# Side-chain replacements in a minibinder against probable thioredoxin-2

The target was probable thioredoxin-2 from Rhabditina.

Target sequence: MQKALKLGSFFARSAISVKPTLATSKMTQLRHFSHGASVFDIDSVEDFTEKVIQSSVPVIVDFHAEWCGPCQALGPRLEEKVNGRQGSVLLAKINVDHAGELAMDYGISAVPTVFAFKNGEKISGFSGVLDDEQLDDFIEDVLAA

Starting binder sequence: DLYEALAAAAGNPLLFAVIVYEYLKDYSSYEYRRIMEEIREYARERGFEDTYERGKRIADRYRERVLRRERLRRHQ

A model of the two together, with the target as the first chain:
Amino acid sequence: MQKALKLGSFFARSAISVKPTLATSKMTQLRHFSHGASVFDIDSVEDFTEKVIQSSVPVIVDFHAEWCGPCQALGPRLEEKVNGRQGSVLLAKINVDHAGELAMDYGISAVPTVFAFKNGEKISGFSGVLDDEQLDDFIEDVLAA
Amino acid sequence: DLYEALAAAAGNPLLFAVIVYEYLKDYSSYEYRRIMEEIREYARERGFEDTYERGKRIADRYRERVLRRERLRRHQ
């Protein structure tokens, strides 16, 4: 009788497939269903450093919360646009109820707030909700910076 | 005036945490805990204890980060 693969994921970044990942994913034993290959959640300062600051690809950072109505409008649109860029830009989502200390590190007291990081430095940002043309312009500016 | 600012932050745990941090950052850990209990009672009486619970978690974690950074910077 073949035994099913162990459930469990040690990943911090979303995995597209389920696998029993022993050594490299001990910290992420549970598989996390991802938003897409280019989109991931950040739940700690350590994770932020690894996936945003140390990224070789520009990262858009979305500070959001479940209690934030406008965040619910902005988030899916950002995800769609980033997922359409074939990995040239990434989206890190930070729920301020889970990692609000990161928001406070950057002086954020309102959501939604979006920053762009390139080569470990914040290069731009906005607060509130932008329309699709404005979001496209923001992303293009991040890519061109 | 602190309590009025906190009541205005009802429903916004992040803003609540910012206000708590700024007001209490120079207090000792003992005084911080004592004042936070007074704030909890106020929040309960005014109907925003959920904001208090969520905001306190954010504020506590941020306070710990700041204190750790200050200790490392001045360690000698």

Every structure and outcome here was predicted by a model, and none was measured in a laboratory.

## Candidate 1: V18F

Val18, in the binder's second helix, lay against the target's Met104 and Ser109. V18F was predicted to weaken binding, so the starting design remained the running best. Phenylalanine kept both partners and also reached the target's Gly107 and Ile108. The wider reach brought no benefit, probably because a ring was too bulky for a site that suited valine.

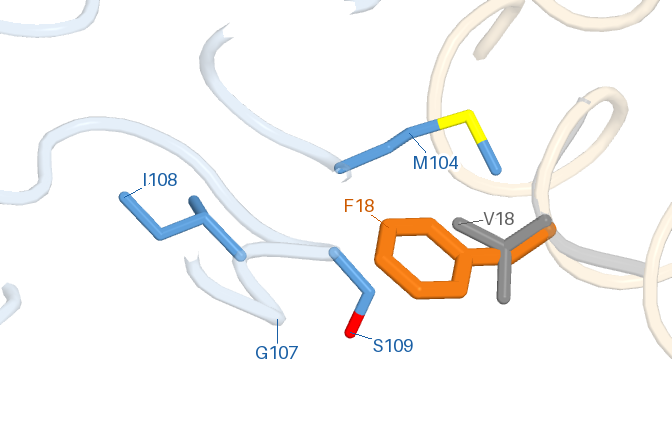
V18F is shown with the old side chain in gray, the new one in orange, and target residues Met104, Gly107, Ile108 and Ser109 in blue. Here and below, any dashes link polar atoms that lie close in one sampled model; a bond that most other predictions lack is treated as absent in the text.

## Candidate 2: I58H

Ile58, in the binder's fourth helix, rested on the target's Gly100. The prediction for I58H was strongly unfavorable, and the replacement was dropped. The binder could no longer be placed reliably. Glycine leaves a helix surface exposed, and a polar histidine ring may have covered that surface less well than isoleucine did.

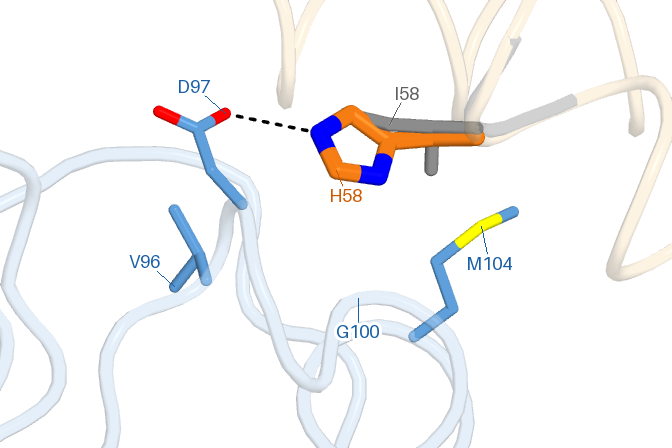
I58H is shown near target residues Val96, Asp97, Gly100 and Met104, with the old binder laid onto the new pose.

## Candidate 3: Y30E

Tyr30, in the binder's third helix, had no lasting contact with the target. In the Y30E variant, the predicted interaction was strengthened, and this design became the running best. Glutamate did not engage the target either, so the contacts did not explain the gain. An indirect effect on the binder's fold or surface charge was possible.

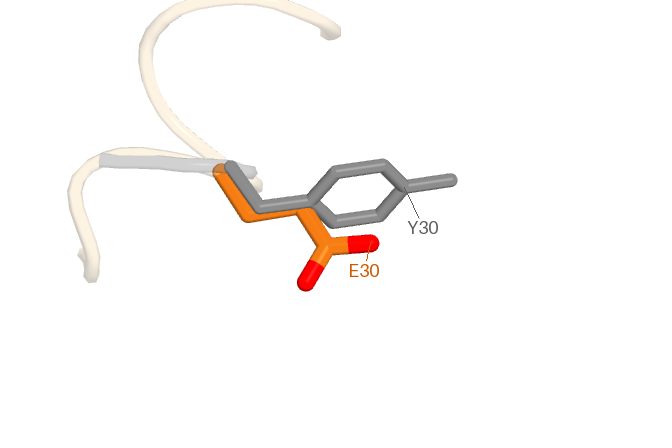
Y30E is shown with no target residue close enough to draw.

## Candidate 4: E45R

E45R reversed the charge of Glu45, another residue of the binder's third helix without a regular partner on the target. It left predicted binding about unchanged, and the running best still carried Y30E alone. Arginine found no steady partner either, which suggested that charge at this position mattered little to the interface.

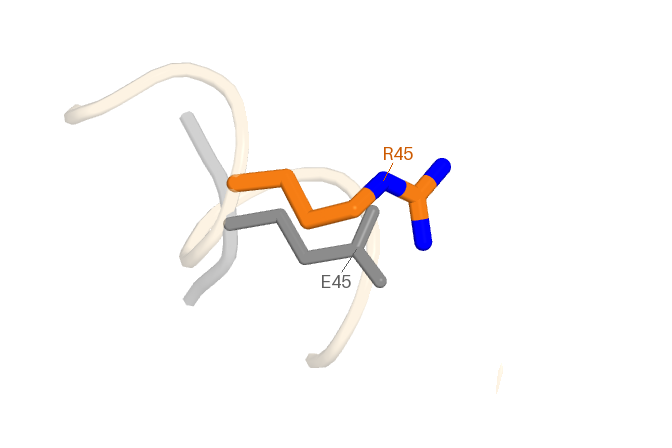
E45R is shown without target residues, as none lay near enough.

## Candidate 5: Y62V

Tyr62, in the binder's fourth helix, spread across Glu101, Met104 and Asp105 on a target helix. Y62V was computed to be highly unfavorable and was not kept. The model gave no trustworthy arrangement of the complex. A short, branched valine probably could not fill the space that tyrosine had occupied.

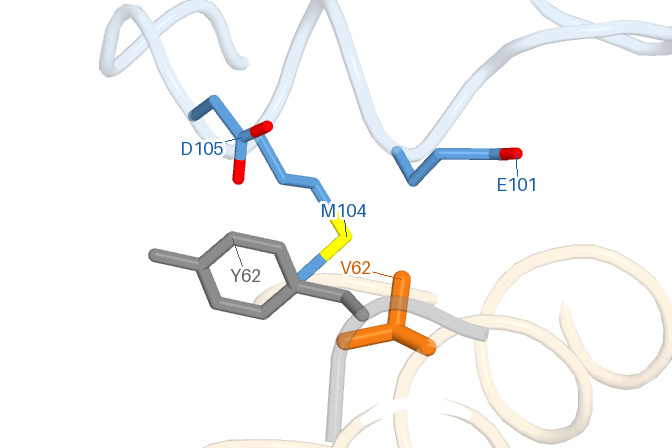
Y62V is shown beside target residues Glu101, Met104 and Asp105.

## Candidate 6: R61K

Arg61, in the binder's fourth helix, hydrogen-bonded to the backbone of the target's His98 and leaned on its Glu101. In the R61K variant, the modelled interaction was roughly preserved, and the running best stayed as it was. Lysine made the same contacts, so another long, flexible, positively charged donor appeared able to do arginine's job.

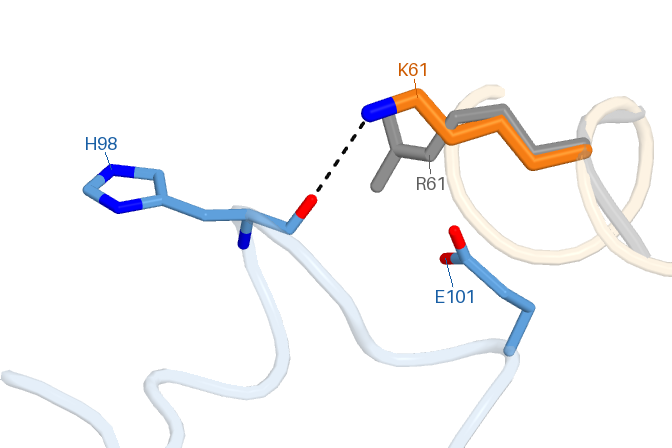
R61K is shown with target residues His98 and Glu101, with the old binder superimposed on the new pose.

## Candidate 7: P13E

Pro13, at the start of the binder's second helix, sat against Trp67 in a target loop. P13E was predicted to weaken binding greatly and was discarded. The binder's placement became uncertain, leaving no dependable contacts to read. Proline rings often stack well on aromatic side chains, and a flexible, charged glutamate was probably a poor partner for tryptophan.

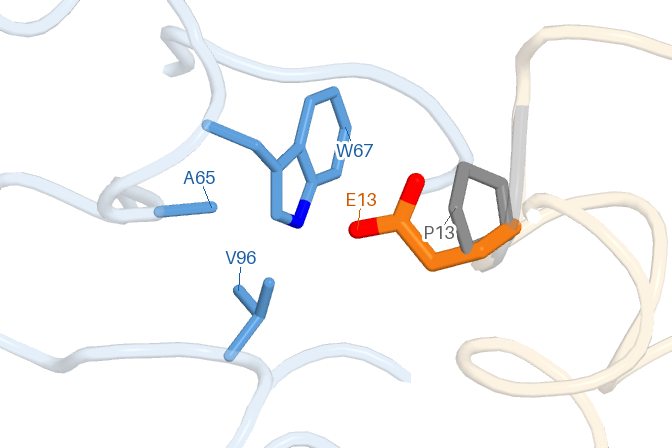
P13E is shown near target residues Ala65, Trp67 and Val96, with the old binder overlaid on the new pose.

## Candidate 8: N12I

Asn12, in the binder loop leading into the second helix, also touched the target's Trp67. N12I came out as very unfavorable in the prediction, and asparagine was retained. No reliable binding mode emerged. Asparagine just ahead of a helix often caps it by hydrogen-bonding to the backbone, which an isoleucine side chain cannot do, so the replacement may have disturbed the local shape facing Trp67.

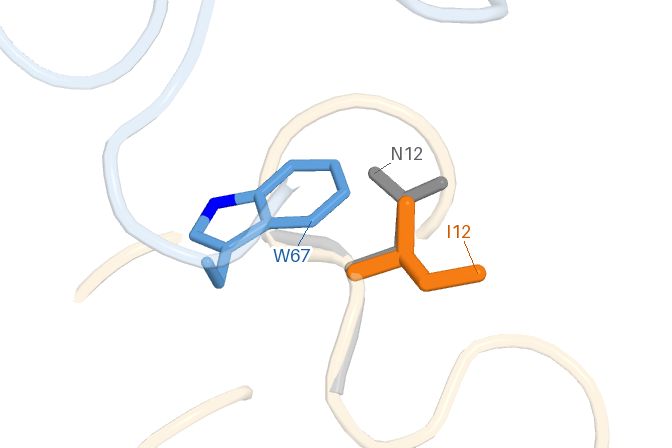
N12I is shown beside target residue Trp67, with the old binder laid onto the new pose.

## Candidate 9: I58L

I58L exchanged the binder's Ile58, which covered the target's Gly100, for its isomer. In this variant, the predicted interaction was weakened, and isoleucine stayed.

Leucine touched the target's Gly100, Glu101 and Met104. Nearby, the binder's Tyr62 traded its packing against the target's Asp105 for a hydrogen bond, while the binder's Arg61 lost its hold on both His98 and Glu101. Together with I58H, this suggested that the site was sensitive to shape as well as polarity: even moving a branch point could unsettle the neighbors.

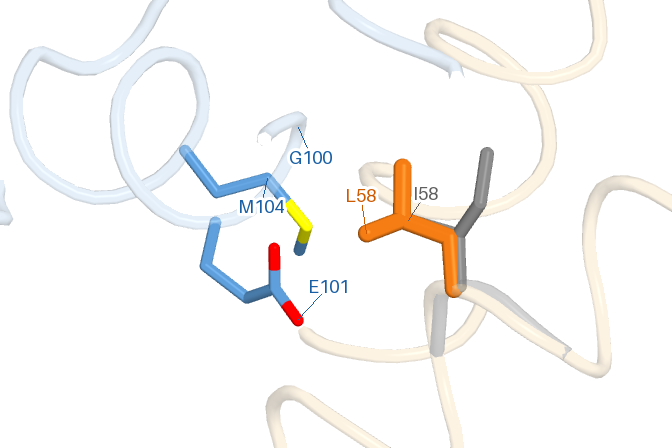
I58L is shown with target residues Gly100, Glu101 and Met104, with the old binder superimposed on the new pose.

## Candidate 10: V18Y

V18Y put tyrosine where the binder's Val18 had met the target's Met104 and Ser109. It sharply weakened predicted binding and was not carried forward. Tyrosine touched only Met104. Both aromatic replacements had now fared worse than valine, consistent with limited room, and the difficulty of accommodating a hydroxyl group may have added to the cost.

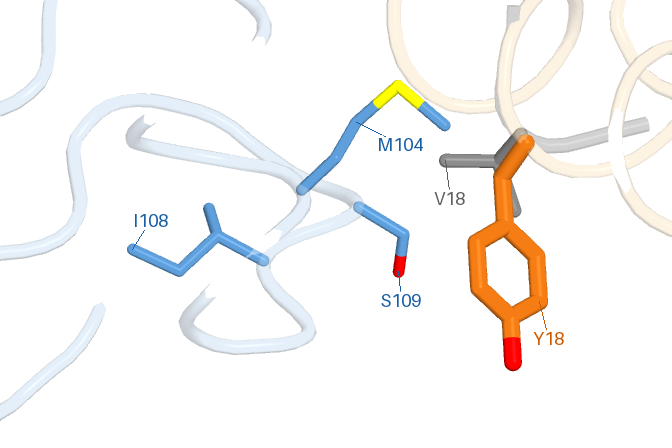
V18Y is shown among target residues Met104, Ile108 and Ser109.

## Candidate 11: A17S

Ala17, in the binder's second helix, only grazed the target's Met104. The computed effect of A17S was strongly unfavorable, so the running best kept alanine.

Serine's own contact was just as marginal, but others shifted. The binder's Asn12 gained a hydrogen bond to the target's Ser109 backbone, and the binder's Arg54 met Trp67. Meanwhile, the binder's Leu14 left the target's Val96, and the binder's Arg69 lost its salt bridge to Asp105. Serine is more polar and less helix-favoring than alanine, and may have altered how the binder was seated.

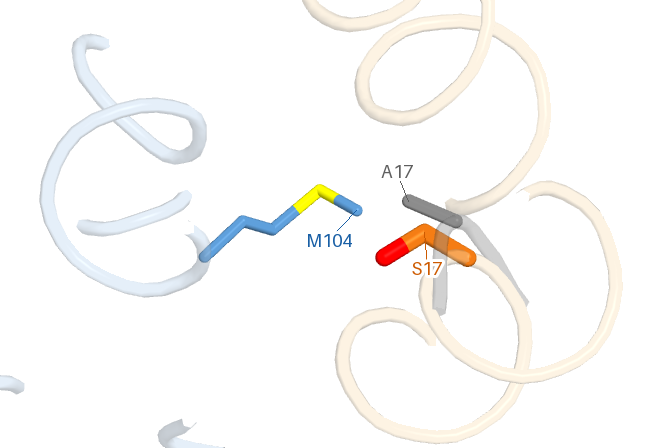
A17S is shown next to target residue Met104.

## Candidate 12: Y62W

Y62W enlarged the ring of the binder's Tyr62, which lay over the target's Glu101, Met104 and Asp105. In this variant, the modelled interaction was greatly weakened, and the replacement was dropped. The resulting pose was too uncertain to interpret. Since smaller valine and larger tryptophan both did badly, the site probably depended on a side chain of about tyrosine's size and shape.

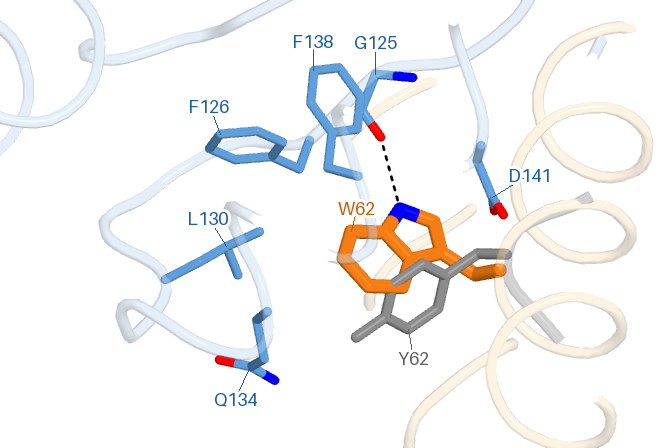
Y62W is shown with target residues Gly125, Phe126, Leu130, Gln134, Phe138 and Asp141, with the old binder laid onto the new pose.

## Candidate 13: R65K

Arg65, in the binder's fourth helix, lay along the target's Val45 and Glu101 and formed a salt bridge with its Asp105. R65K was predicted to weaken binding and was set aside. Lysine kept the salt bridge but lost the packing, and the binder's Arg61 also came away from Glu101. Positive charge alone therefore seemed insufficient at position 65.

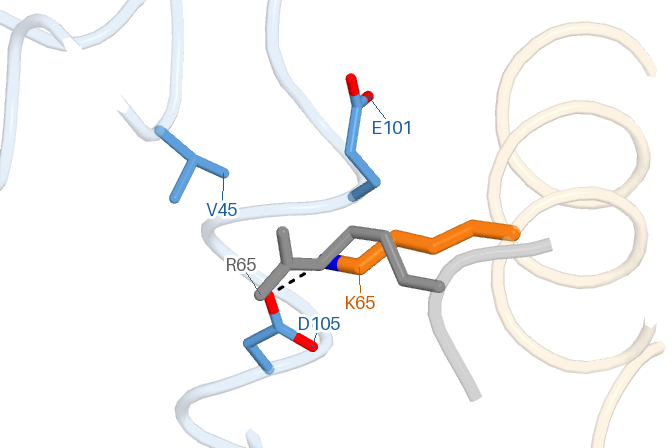
R65K is shown with target residues Val45, Glu101 and Asp105.

## Candidate 14: R61Y

R61Y placed a ring at the binder's Arg61, which had bonded to the target's His98 backbone and touched its Glu101. The prediction was highly unfavorable, and arginine was retained.

Tyrosine still met Glu101 but lacked the hydrogen bond. The binder's Arg54 reached the target's Trp67, and the binder's Arg65 gained a salt bridge with Glu101. However, binder residues Asn12, Leu14 and Val18 lost contact with the target's Trp67, Val96 and Met104, respectively. Given that lysine had been tolerated, a flexible, positive donor seemed important here.

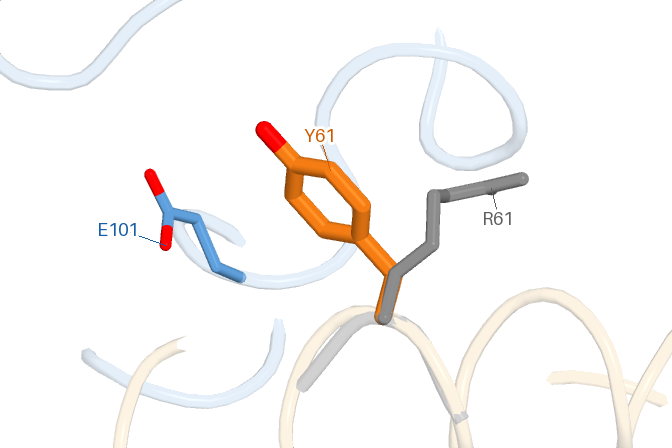
R61Y is shown beside target residue Glu101, with the old binder overlaid on the new pose.

## Candidate 15: R65M

R65M removed the charge of the binder's Arg65, which had paired with the target's Asp105 and rested against its Val45 and Glu101. In this variant, the predicted interaction was strengthened, making Y30E+R65M the running best. Methionine lay against Glu101 and Asp105 without a salt bridge. Since lysine had kept the bridge and done worse, close packing appeared to matter more here than an ion pair, whose benefit can be offset by the cost of shedding water.

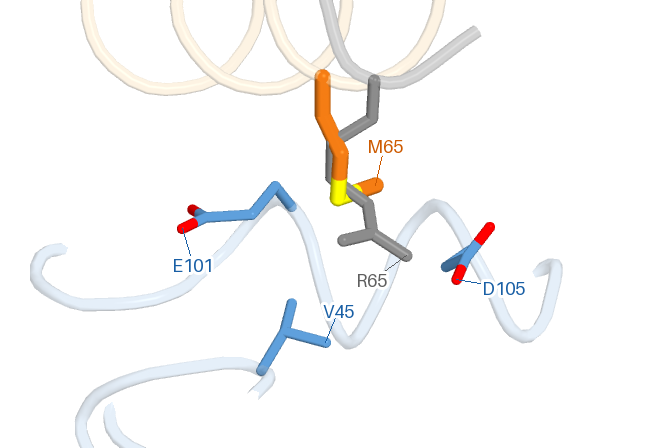
R65M is shown with target residues Val45, Glu101 and Asp105.

## Candidate 16: L15E

Leu15, in the binder's second helix, just brushed the target's Ser109. L15E weakened predicted binding relative to Y30E+R65M and was not kept. Glutamate made the same faint contact, so the contacts offered no explanation. The added charge may have been awkward beside a largely nonpolar stretch of the binder.

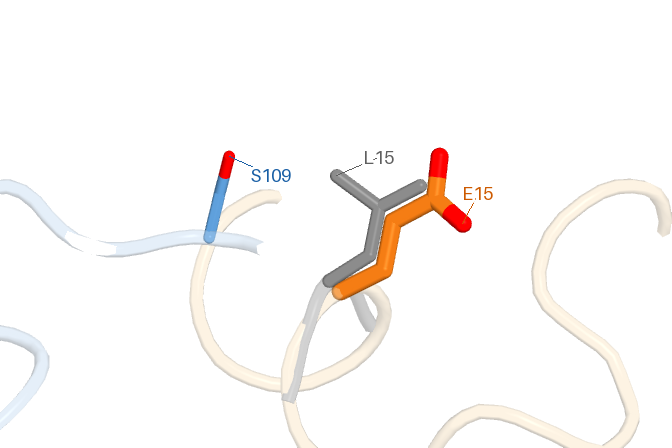
L15E is shown next to target residue Ser109.

## The final design

The best design overall was Y30E+R65M, which was predicted to bind far better than the starting design.

Final binder sequence: DLYEALAAAAGNPLLFAVIVYEYLKDYSSEEYRRIMEEIREYARERGFEDTYERGKRIADRYREMVLRRERLRRHQ

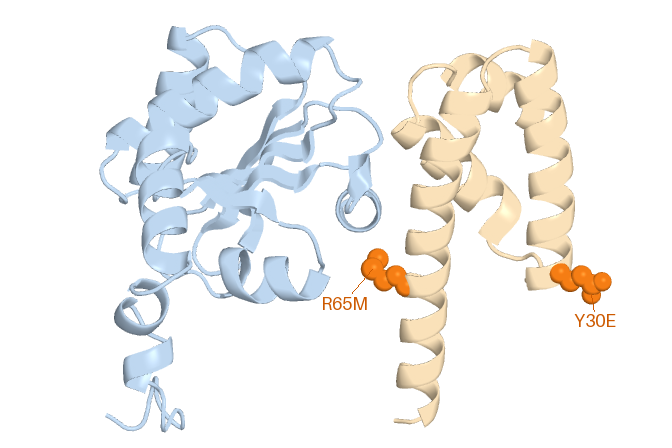
The whole final complex is shown with the target in pale blue, the binder in pale orange, and the side chains from Y30E+R65M as orange spheres.

## What this target wanted from a binder

The predictions favored two adjoining contact patches. In the first, the binder's Asn12 and Pro13 met the target's Trp67, and neither tolerated the replacement tried. The binder's Leu14 nestled among the target's Trp67, Val96, Ala103 and Ile108 through Ala110, while the binder's Val18 and Tyr21 covered Met104. Small nonpolar side chains were preferred at binder positions 17 and 18, and leucine over glutamate at 15.

In the second patch, the binder's fourth helix followed the target from Asp97 to Asp105. The predictions favored isoleucine at binder position 58 over the target's Gly100, a flexible positive side chain at 61, tyrosine at 62 and methionine at 65. In the final model, binder residues Arg54, Arg61 and Arg69 formed salt bridges with the target's Asp97, Glu101 and Asp105, respectively. Binder positions 14, 21, 54 and 69 were never varied, so their roles were inferred from contacts alone. Away from the interface, glutamate was favored at 30 for reasons that remained unclear.

The binder changes to avoid, by these predictions, were isoleucine at 12, glutamate at 13 or 15, serine at 17, aromatic rings at 18 or 61, altered shapes at 58 or 62, and lysine at 65. Overall, a close fit seemed to count for more than extra bulk or a longer reach.